# Fitting a nanobody to a VapC toxin

How do you grip a mostly helical surface where greasy side chains lie beside charged ones? A binder must cover the former without leaving the latter short of partners. That was the problem facing a nanobody at this site on a type II toxin-antitoxin system VapC family toxin from a Chloroflexota bacterium.

Target sequence: MPTILVDTWAWLALNYKGDQDYQRAQMANRELLEQNYNYVTTNFVLDETYTLLRRRAYAQRSIEFGREIQQVISMGGLELLTITPDIEQDAWRIFEKYHDLSGLSYTDCTSFAVMHLLKIQEVFSNDKHFTVMGFTRRPF

Starting nanobody: EVQLVESGGGLVQAGESLRLSCAASGSTSNIEVMGWYRQPPGKQREGVAAISQIDLIYYAESVKGRFAISKANAKNTVYLQMNSLRPEDTAVYYCKVFQGDDSYWGQGTQVTVSS

The predicted pose of the binder on its target:
């Protein structure tokens, strides 16, 4: 079964009906699940997501999302990948190498490192940095 | 506190379909996940399908492609469409919801599939 990394963009878009990307994210989520994709995400992506949800909404929304994600992980609907020190080392090399790429976050670099290590080609995101790095964005 | 009422169980022949529904009432704000579990005769209760507030979906491998979970207009009702039923799907089916640190079970509905 195919595997896709779910990025911060997707988590935010799915959580907020007022987001301009909400409808596109919902359609993509439905299509990916119908195609039996295995969803993975990382602890660094979730860290970033919790922080941004708290800033854009209220603390309760971020807490509710965290509880929801924990339950989905426990049921097998989402796999949480832990960023290890070795992955951080690889992510730092990517971060240094692409110092000229405007807006590239360290969290993105940890995702690139994980995707390379696990041979994951697809990402649920609108972040063009993934395309620059040679990955395929869904739904884009 | 959340109360759950299941309906739609019954006796059917193999290959037929059933649709289960579960209505949640009471203090239903912030239900994060709703789902279906089943307990076959003489076996432990097992997860069947679940849907989250943001429409993440889980299916057990044994039901993928045959069962479909959905939620209706109100976030308080969840459905399980069960197609191509087999005798091994015979079980008591329970609705479960997760809300904060709590979870709640329905009383269950019997599904019996005869060959």
């Amino acid at each position: 079964m195919p595997t896709i990394l779910v990025d911060t963009w997707a988590w935010l878009a799915l959580n907020y009906k007022g987001d301009q990307d909400y409808q596109r994210a919902q359609m993509a989520n439905r299509e990916l699940l119908e195609q039996n994709y295995n969803y993975v995400t990382t602890n660094f992506v979730l860290d970033e997501t919790y922080t941004l949800l708290r800033r854009r909404a209220y603390a309760q929304r971020s807490i509710e999302f965290g509880r929801e994600i924990q339950q989905v992980i426990s049921m097998g609907g989402l796999e949480l990948l832990t960023i290890t020190p070795d992955i951080e080392q690889d992510a730092w090399r990517i971060f240094e190498k692409y110092h000229d790429l405007s807006g590239l976050s360290y969290t993105d670099c940890t995702s690139f490192a994980v995707m390379h290590l696990l041979k994951i080609q697809e990402v649920f995101s609108n972040d063009k940095h993934f395309t620059v790095m040679g990955f395929t964005r869904r739904p884009f | 506190e959340v109360q759950l009422v299941e309906s739609g169980g019954g006796l059917v022949q193999a290959g037929e379909s059933l649709r289960l529904s579960c209505a949640a009432s009471g203090s239903t704000s912030n239900i994060e996940v709703m789902g279906w579990y089943r307990q076959p005769p003489g076996k432990q209760r097992e997860g069947v399908a679940a849907i989250s507030q943001i429409d993440l979906i889980y299916y057990a491998e044994s039901v993928k492609g045959r069962f479909a979970i959905s939620k209706a207009n109100a976030k308080n009702t969840v459905y399980l469409q069960m197609n191509s039923l087999r005798p091994e799907d015979t079980a008591v089916y329970y609705c479960k919801v997760f809300q904060g640190d709590d979870s709640y079970w329905g009383q269950g509905t019997q599904v019996t599939v005869s060959s």

Every structure and binding effect described here was computed, not measured. Numbering runs sequentially along each chain, without an antibody scheme. All substitutions were in the binder, and each variant was built on and compared with the best design so far, the incumbent.

## 1. S52G, Q53R and D55T

We begin in CDR2, where S52 and the backbone of Q53 hydrogen-bonded to target E68, and the backbone of D55 to target N29. The predicted affinity conferred by these substitutions trailed the incumbent's by far. No reliable binding arrangement emerged. Losing the serine hydroxyl may have mattered, but no substitution was isolated.

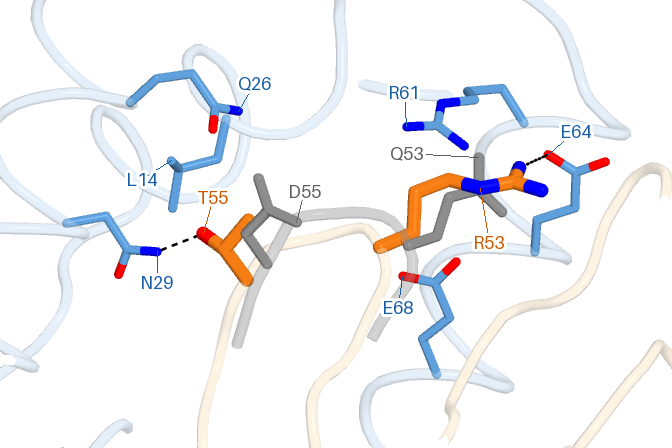
D55T and Q53R near target Q26, N29 and E68, with old side chains gray, new ones orange and target residues blue. These views use one predicted model apiece and draw its polar contacts as dashes; the discussion ignores those that don't recur across predictions.

## 2. I57P

In the same loop, I57 rested against target L33. Once I57P was made, the modelled interaction was severely undermined. The binder could not be placed with confidence, perhaps because proline restricts the backbone and removes its amide hydrogen.

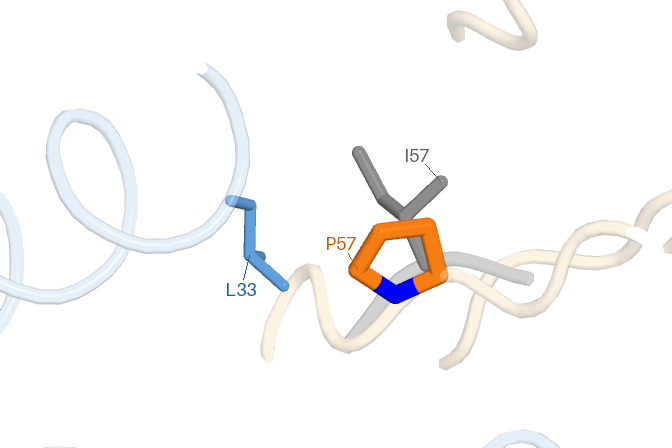
I57P beside target L33.

## 3. N30D, L56I and Y58L

Binder N30, in CDR1, grazed target E64. L56 nestled against target W11, Y39 and V72, while Y58 covered target M75, G76 and G77. When these substitutions went in, predicted affinity fell sharply. Each position kept its partners, so the contacts alone did not explain the loss.

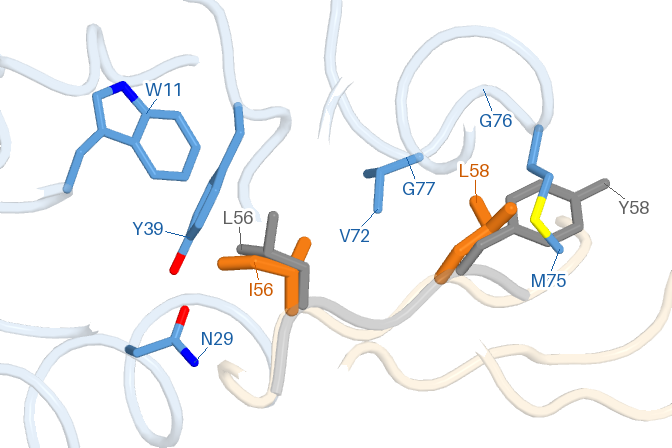
L56I and Y58L with target W11, Y39, V72 and M75 to G77.

## 4. G100F

Over in CDR3, G100 only skimmed target R67. The G100F variant showed poorer predicted binding. Phenylalanine did lie against the arginine, so added contact was not enough; its bulk may have strained the loop.

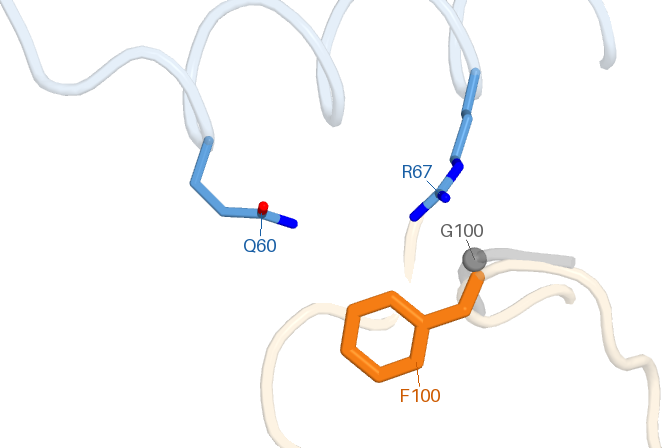
G100F near target Q60 and R67.

## 5. N30Q, F98L and G100I

Binder N30 and G100 brushed target E64 and R67 respectively, and F98 lay on target Q71 and M75. With these substitutions, binding was predicted to be much poorer. Q30 and I100 made only glancing contacts, L98 lost target M75, and binder E32 slipped off target E68. That thinner interface may have been the cost.

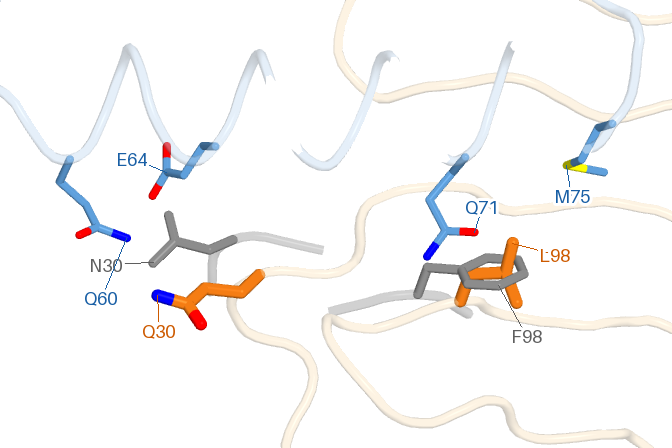
F98L and N30Q with target Q60, E64, Q71 and M75.

## 6. F98Y, G100S and D101Y

Here all the changes fell in CDR3, where F98 met target Q71 and M75, G100 skimmed target R67, and D101 had no lasting partner. The predicted affinity they conferred exceeded the incumbent's, and they were carried forward.

Y98 and S100 kept the old contacts, Y101 settled against target R67, and binder E32 gained a salt bridge to that arginine. Aromatic rings suit arginine's flat, charged end, a plausible reason, although the credit belonged to the set.

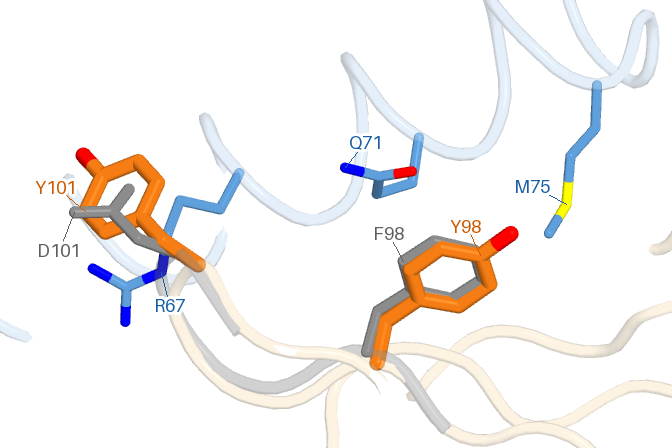
F98Y and D101Y with target R67, Q71 and M75.

## 7. I57Y

Now back to I57 and its hydrophobic partner, target L33. Once I57Y was made, the predicted interaction weakened. Tyrosine still touched the leucine, but perhaps fitted it less snugly than isoleucine had.

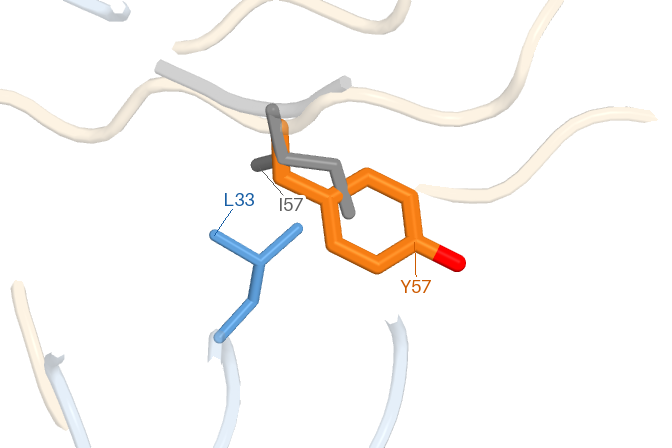
I57Y beside target L33.

## 8. I54V, I57W and Y101D

I54 sat among target W11, L14, N15, F65 and E68; I57 met target L33, and Y101 target R67. When these substitutions entered the binder, computed affinity dropped steeply.

V54 lost target W11 and F65 but added a backbone hydrogen bond to target Q26. W57 reached target R30 as well as L33, and D101 hardly met target R67 despite its opposite charge. A bulky 57 and the missing ring at 101 were both plausible causes.

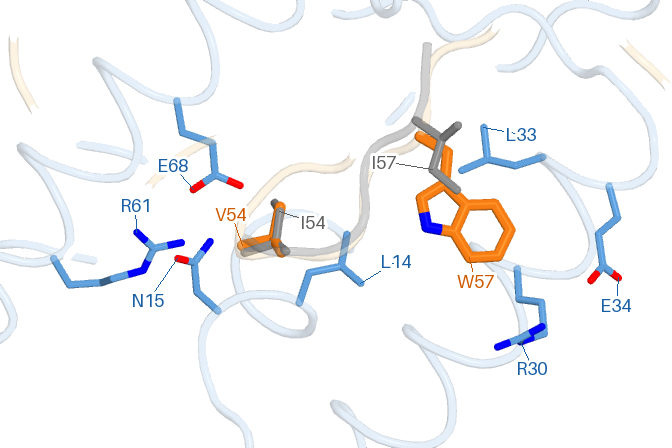
I54V and I57W near target L14, N15, R30, L33 and E68.

## 9. V33P, I57L and Y101L

Binder V33, in CDR1, touched target M75, while I57 and Y101 leaned on target L33 and R67. This variant showed far poorer predicted binding. It yielded no trustworthy complex. Proline may have distorted CDR1, though either leucine could have contributed.

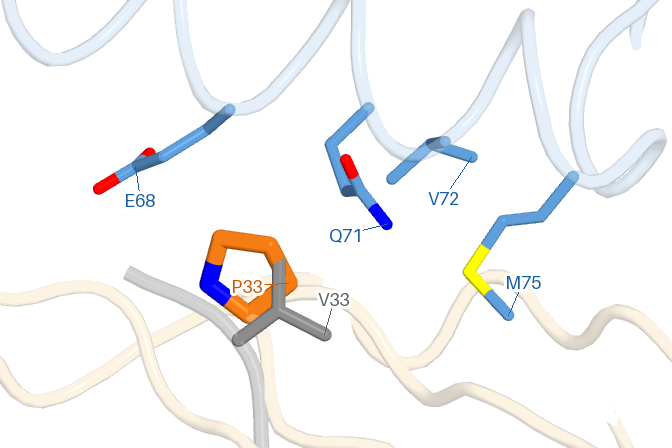
V33P near target E68, Q71, V72 and M75.

## 10. I54V, D55G and Y98W

I54 lay in its cluster around target W11 and F65, the backbone of D55 bonded to target N29, and Y98 covered target Q71 and M75. With these substitutions, predicted binding was comparable, and the incumbent stayed.

V54 again gave up target W11 and F65 and bonded to target Q26. G55 kept the backbone bond, which needs no side chain, and W98 added a hydrogen bond to target Q71. Gains may have offset losses.

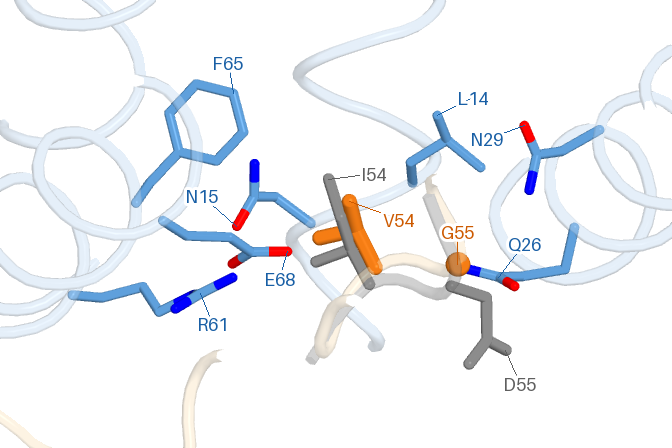
I54V and D55G among target L14, N15, Q26, N29, F65 and E68.

## 11. L56Y, Y58W and Y101Q

L56 fitted against target W11, Y39 and V72, Y58 spanned target M75 to G77, and Y101 flanked target R67. The modelled affinity conferred by this set fell far short of the incumbent's. No dependable placement was found. Crowding at 56 or losing the ring at 101 could have been responsible.

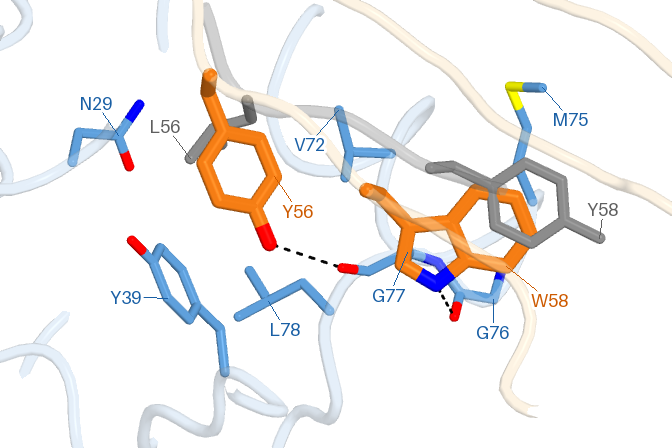
L56Y and Y58W with target Y39, V72 and M75 to G77.

## 12. Q53R

Q53 held target E68 only through its backbone. Once Q53R was made, the predicted interaction was strengthened, and this variant became the incumbent.

Arginine kept that bond, lay along target E68, formed a salt bridge with it, and hydrogen-bonded to target N15. Those gains apparently outweighed the like charge of nearby target R61. In hindsight, the first variant probably suffered from its other substitutions.

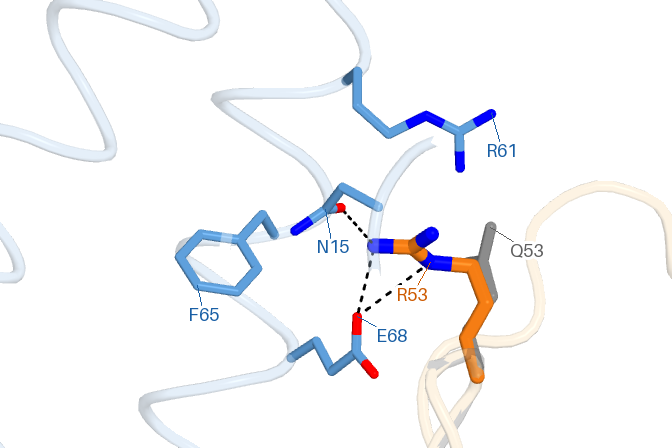
Q53R with target N15, R61, F65 and E68.

## 13. I54N, L56F and S100D

I54 and L56 shared the hydrophobic patch around target W11, and S100 sat at the edge of target R67. When these substitutions went in, predicted affinity plunged. The binder's position became uncertain. A polar amide and a bulky ring may both have suited that patch badly.

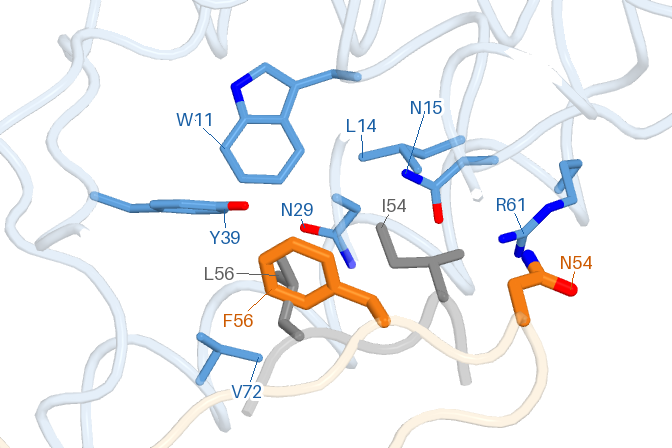
I54N and L56F near target W11, L14, N15, Y39 and V72.

## 14. N30Y, D55E and Y98M

In the incumbent, binder N30 rested on target E64, D55 hydrogen-bonded to target Q26 and N29, and Y98 touched target Q71 and M75. This variant showed essentially unchanged predicted binding and was not kept.

Y30 stayed on target E64, and E55 traded the bond to target Q26 for a salt bridge with target R30. M98 lost target M75, while binder V33 gained target Q71. These exchanges may have cancelled out.

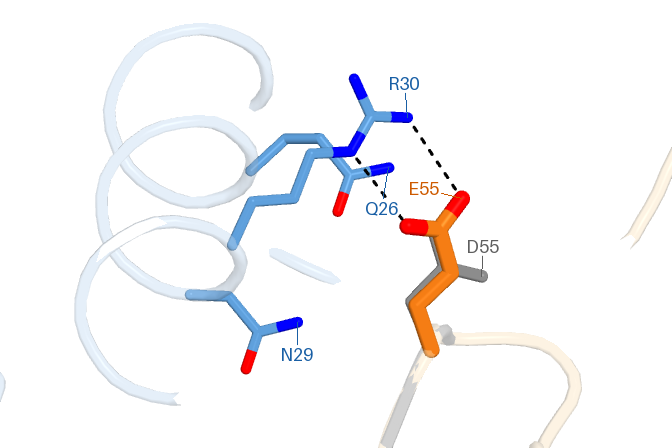
D55E with target Q26, N29 and R30.

## 15. Y58W

Y58 lay across target M75, G76 and G77. With Y58W alone, binding was expected to be comparable, so tyrosine stayed. Tryptophan covered the same stretch and added a hydrogen bond to the backbone of target M75, to no clear benefit. Glycines leave backbone exposed, and either flat ring seemed to suit it.

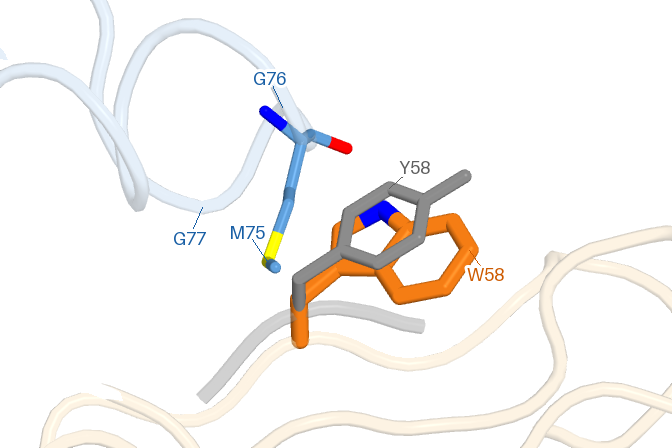
Y58W over target M75, G76 and G77.

## 16. Y58K, Y98A and Y101I

These tyrosines covered target M75 to G77, Q71 and M75, and R67, respectively. The predicted affinity conferred by replacing them lagged far behind the incumbent's.

K58 lost target G77, A98 merely grazed target Q71, and I101 had no steady partner. Binder E32 lost its salt bridge and S52 its hold on target E68. New contacts, including a hydrogen bond from S100 to target R67, apparently could not compensate.

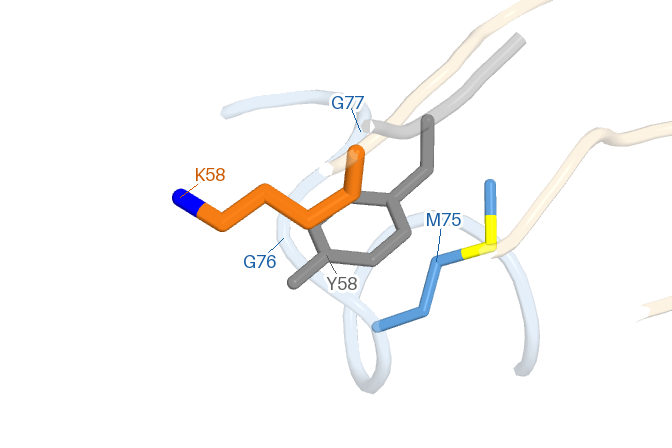
Y58K beside target M75, G76 and G77.

## 17. D55N, Y58W and D102I

D55 bonded to target Q26 and N29, Y58 covered target M75 to G77, and D102 in CDR3 had no stable contact. Once these substitutions were made, the modelled interaction was strengthened, giving a new incumbent.

N55 kept its bonds, W58 bonded to the backbone of target M75, and I102 still lacked a partner. Binder V33 and Y98 left target M75 for target Q71 and R67, respectively, and the backbone of I54 bonded to target Q26. Since Y58W alone had been neutral, removing the acidic side chains may have helped, though this was not isolated.

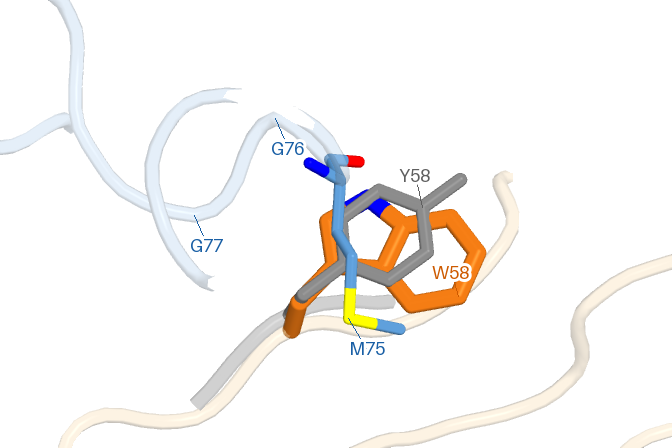
Y58W against target M75, G76 and G77.

## 18. W58Y

W58 covered target M75 to G77 and hydrogen-bonded to the backbone there. When tyrosine was put back, predicted affinity held, and the incumbent remained. The bond vanished but the coverage survived, again suggesting that the ring mattered more.

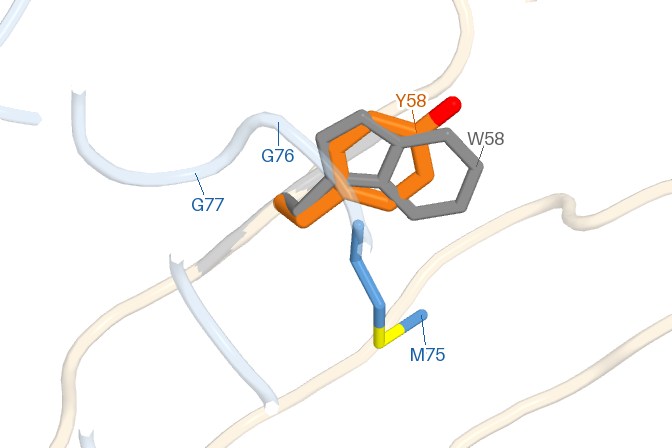
W58Y over target M75, G76 and G77.

## What this target wants

The best design was variant 17, carrying Q53R, D55N, Y58W, F98Y, G100S, D101Y and D102I. It was predicted to bind far better than the start, with a confidently modelled interface.

Final nanobody: EVQLVESGGGLVQAGESLRLSCAASGSTSNIEVMGWYRQPPGKQREGVAAISRINLIWYAESVKGRFAISKANAKNTVYLQMNSLRPEDTAVYYCKVYQSYISYWGQGTQVTVSS

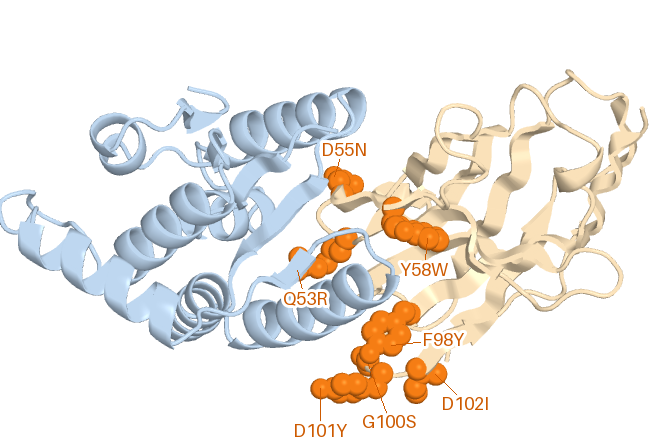
The whole final complex, with the target pale blue, the binder pale orange and side chains that differ from the start as orange spheres.

CDR2 carried much of the interface. The predictions favored aliphatic side chains on the target's hydrophobic patch: binder I54 and L56 around target W11, and I57 against target L33. They favored S52 and R53 as polar partners for target E68, and tyrosine or tryptophan at 58 over target M75 to G77. Position 55, bonding through its backbone, appeared tolerant.

Around target R67 and Q71, the predictions favored binder E32 for the salt bridge, tyrosines at 98 and 101, and a small residue at 100, although 98 also accepted tryptophan or methionine in combinations.

The clearest things to avoid were proline or tyrosine at 57 and phenylalanine at 100. On weaker evidence, from combined substitutions only, the predictions also argued against proline at binder 33, a polar side chain at 54, replacing L56, and removing the rings at 58 or 101.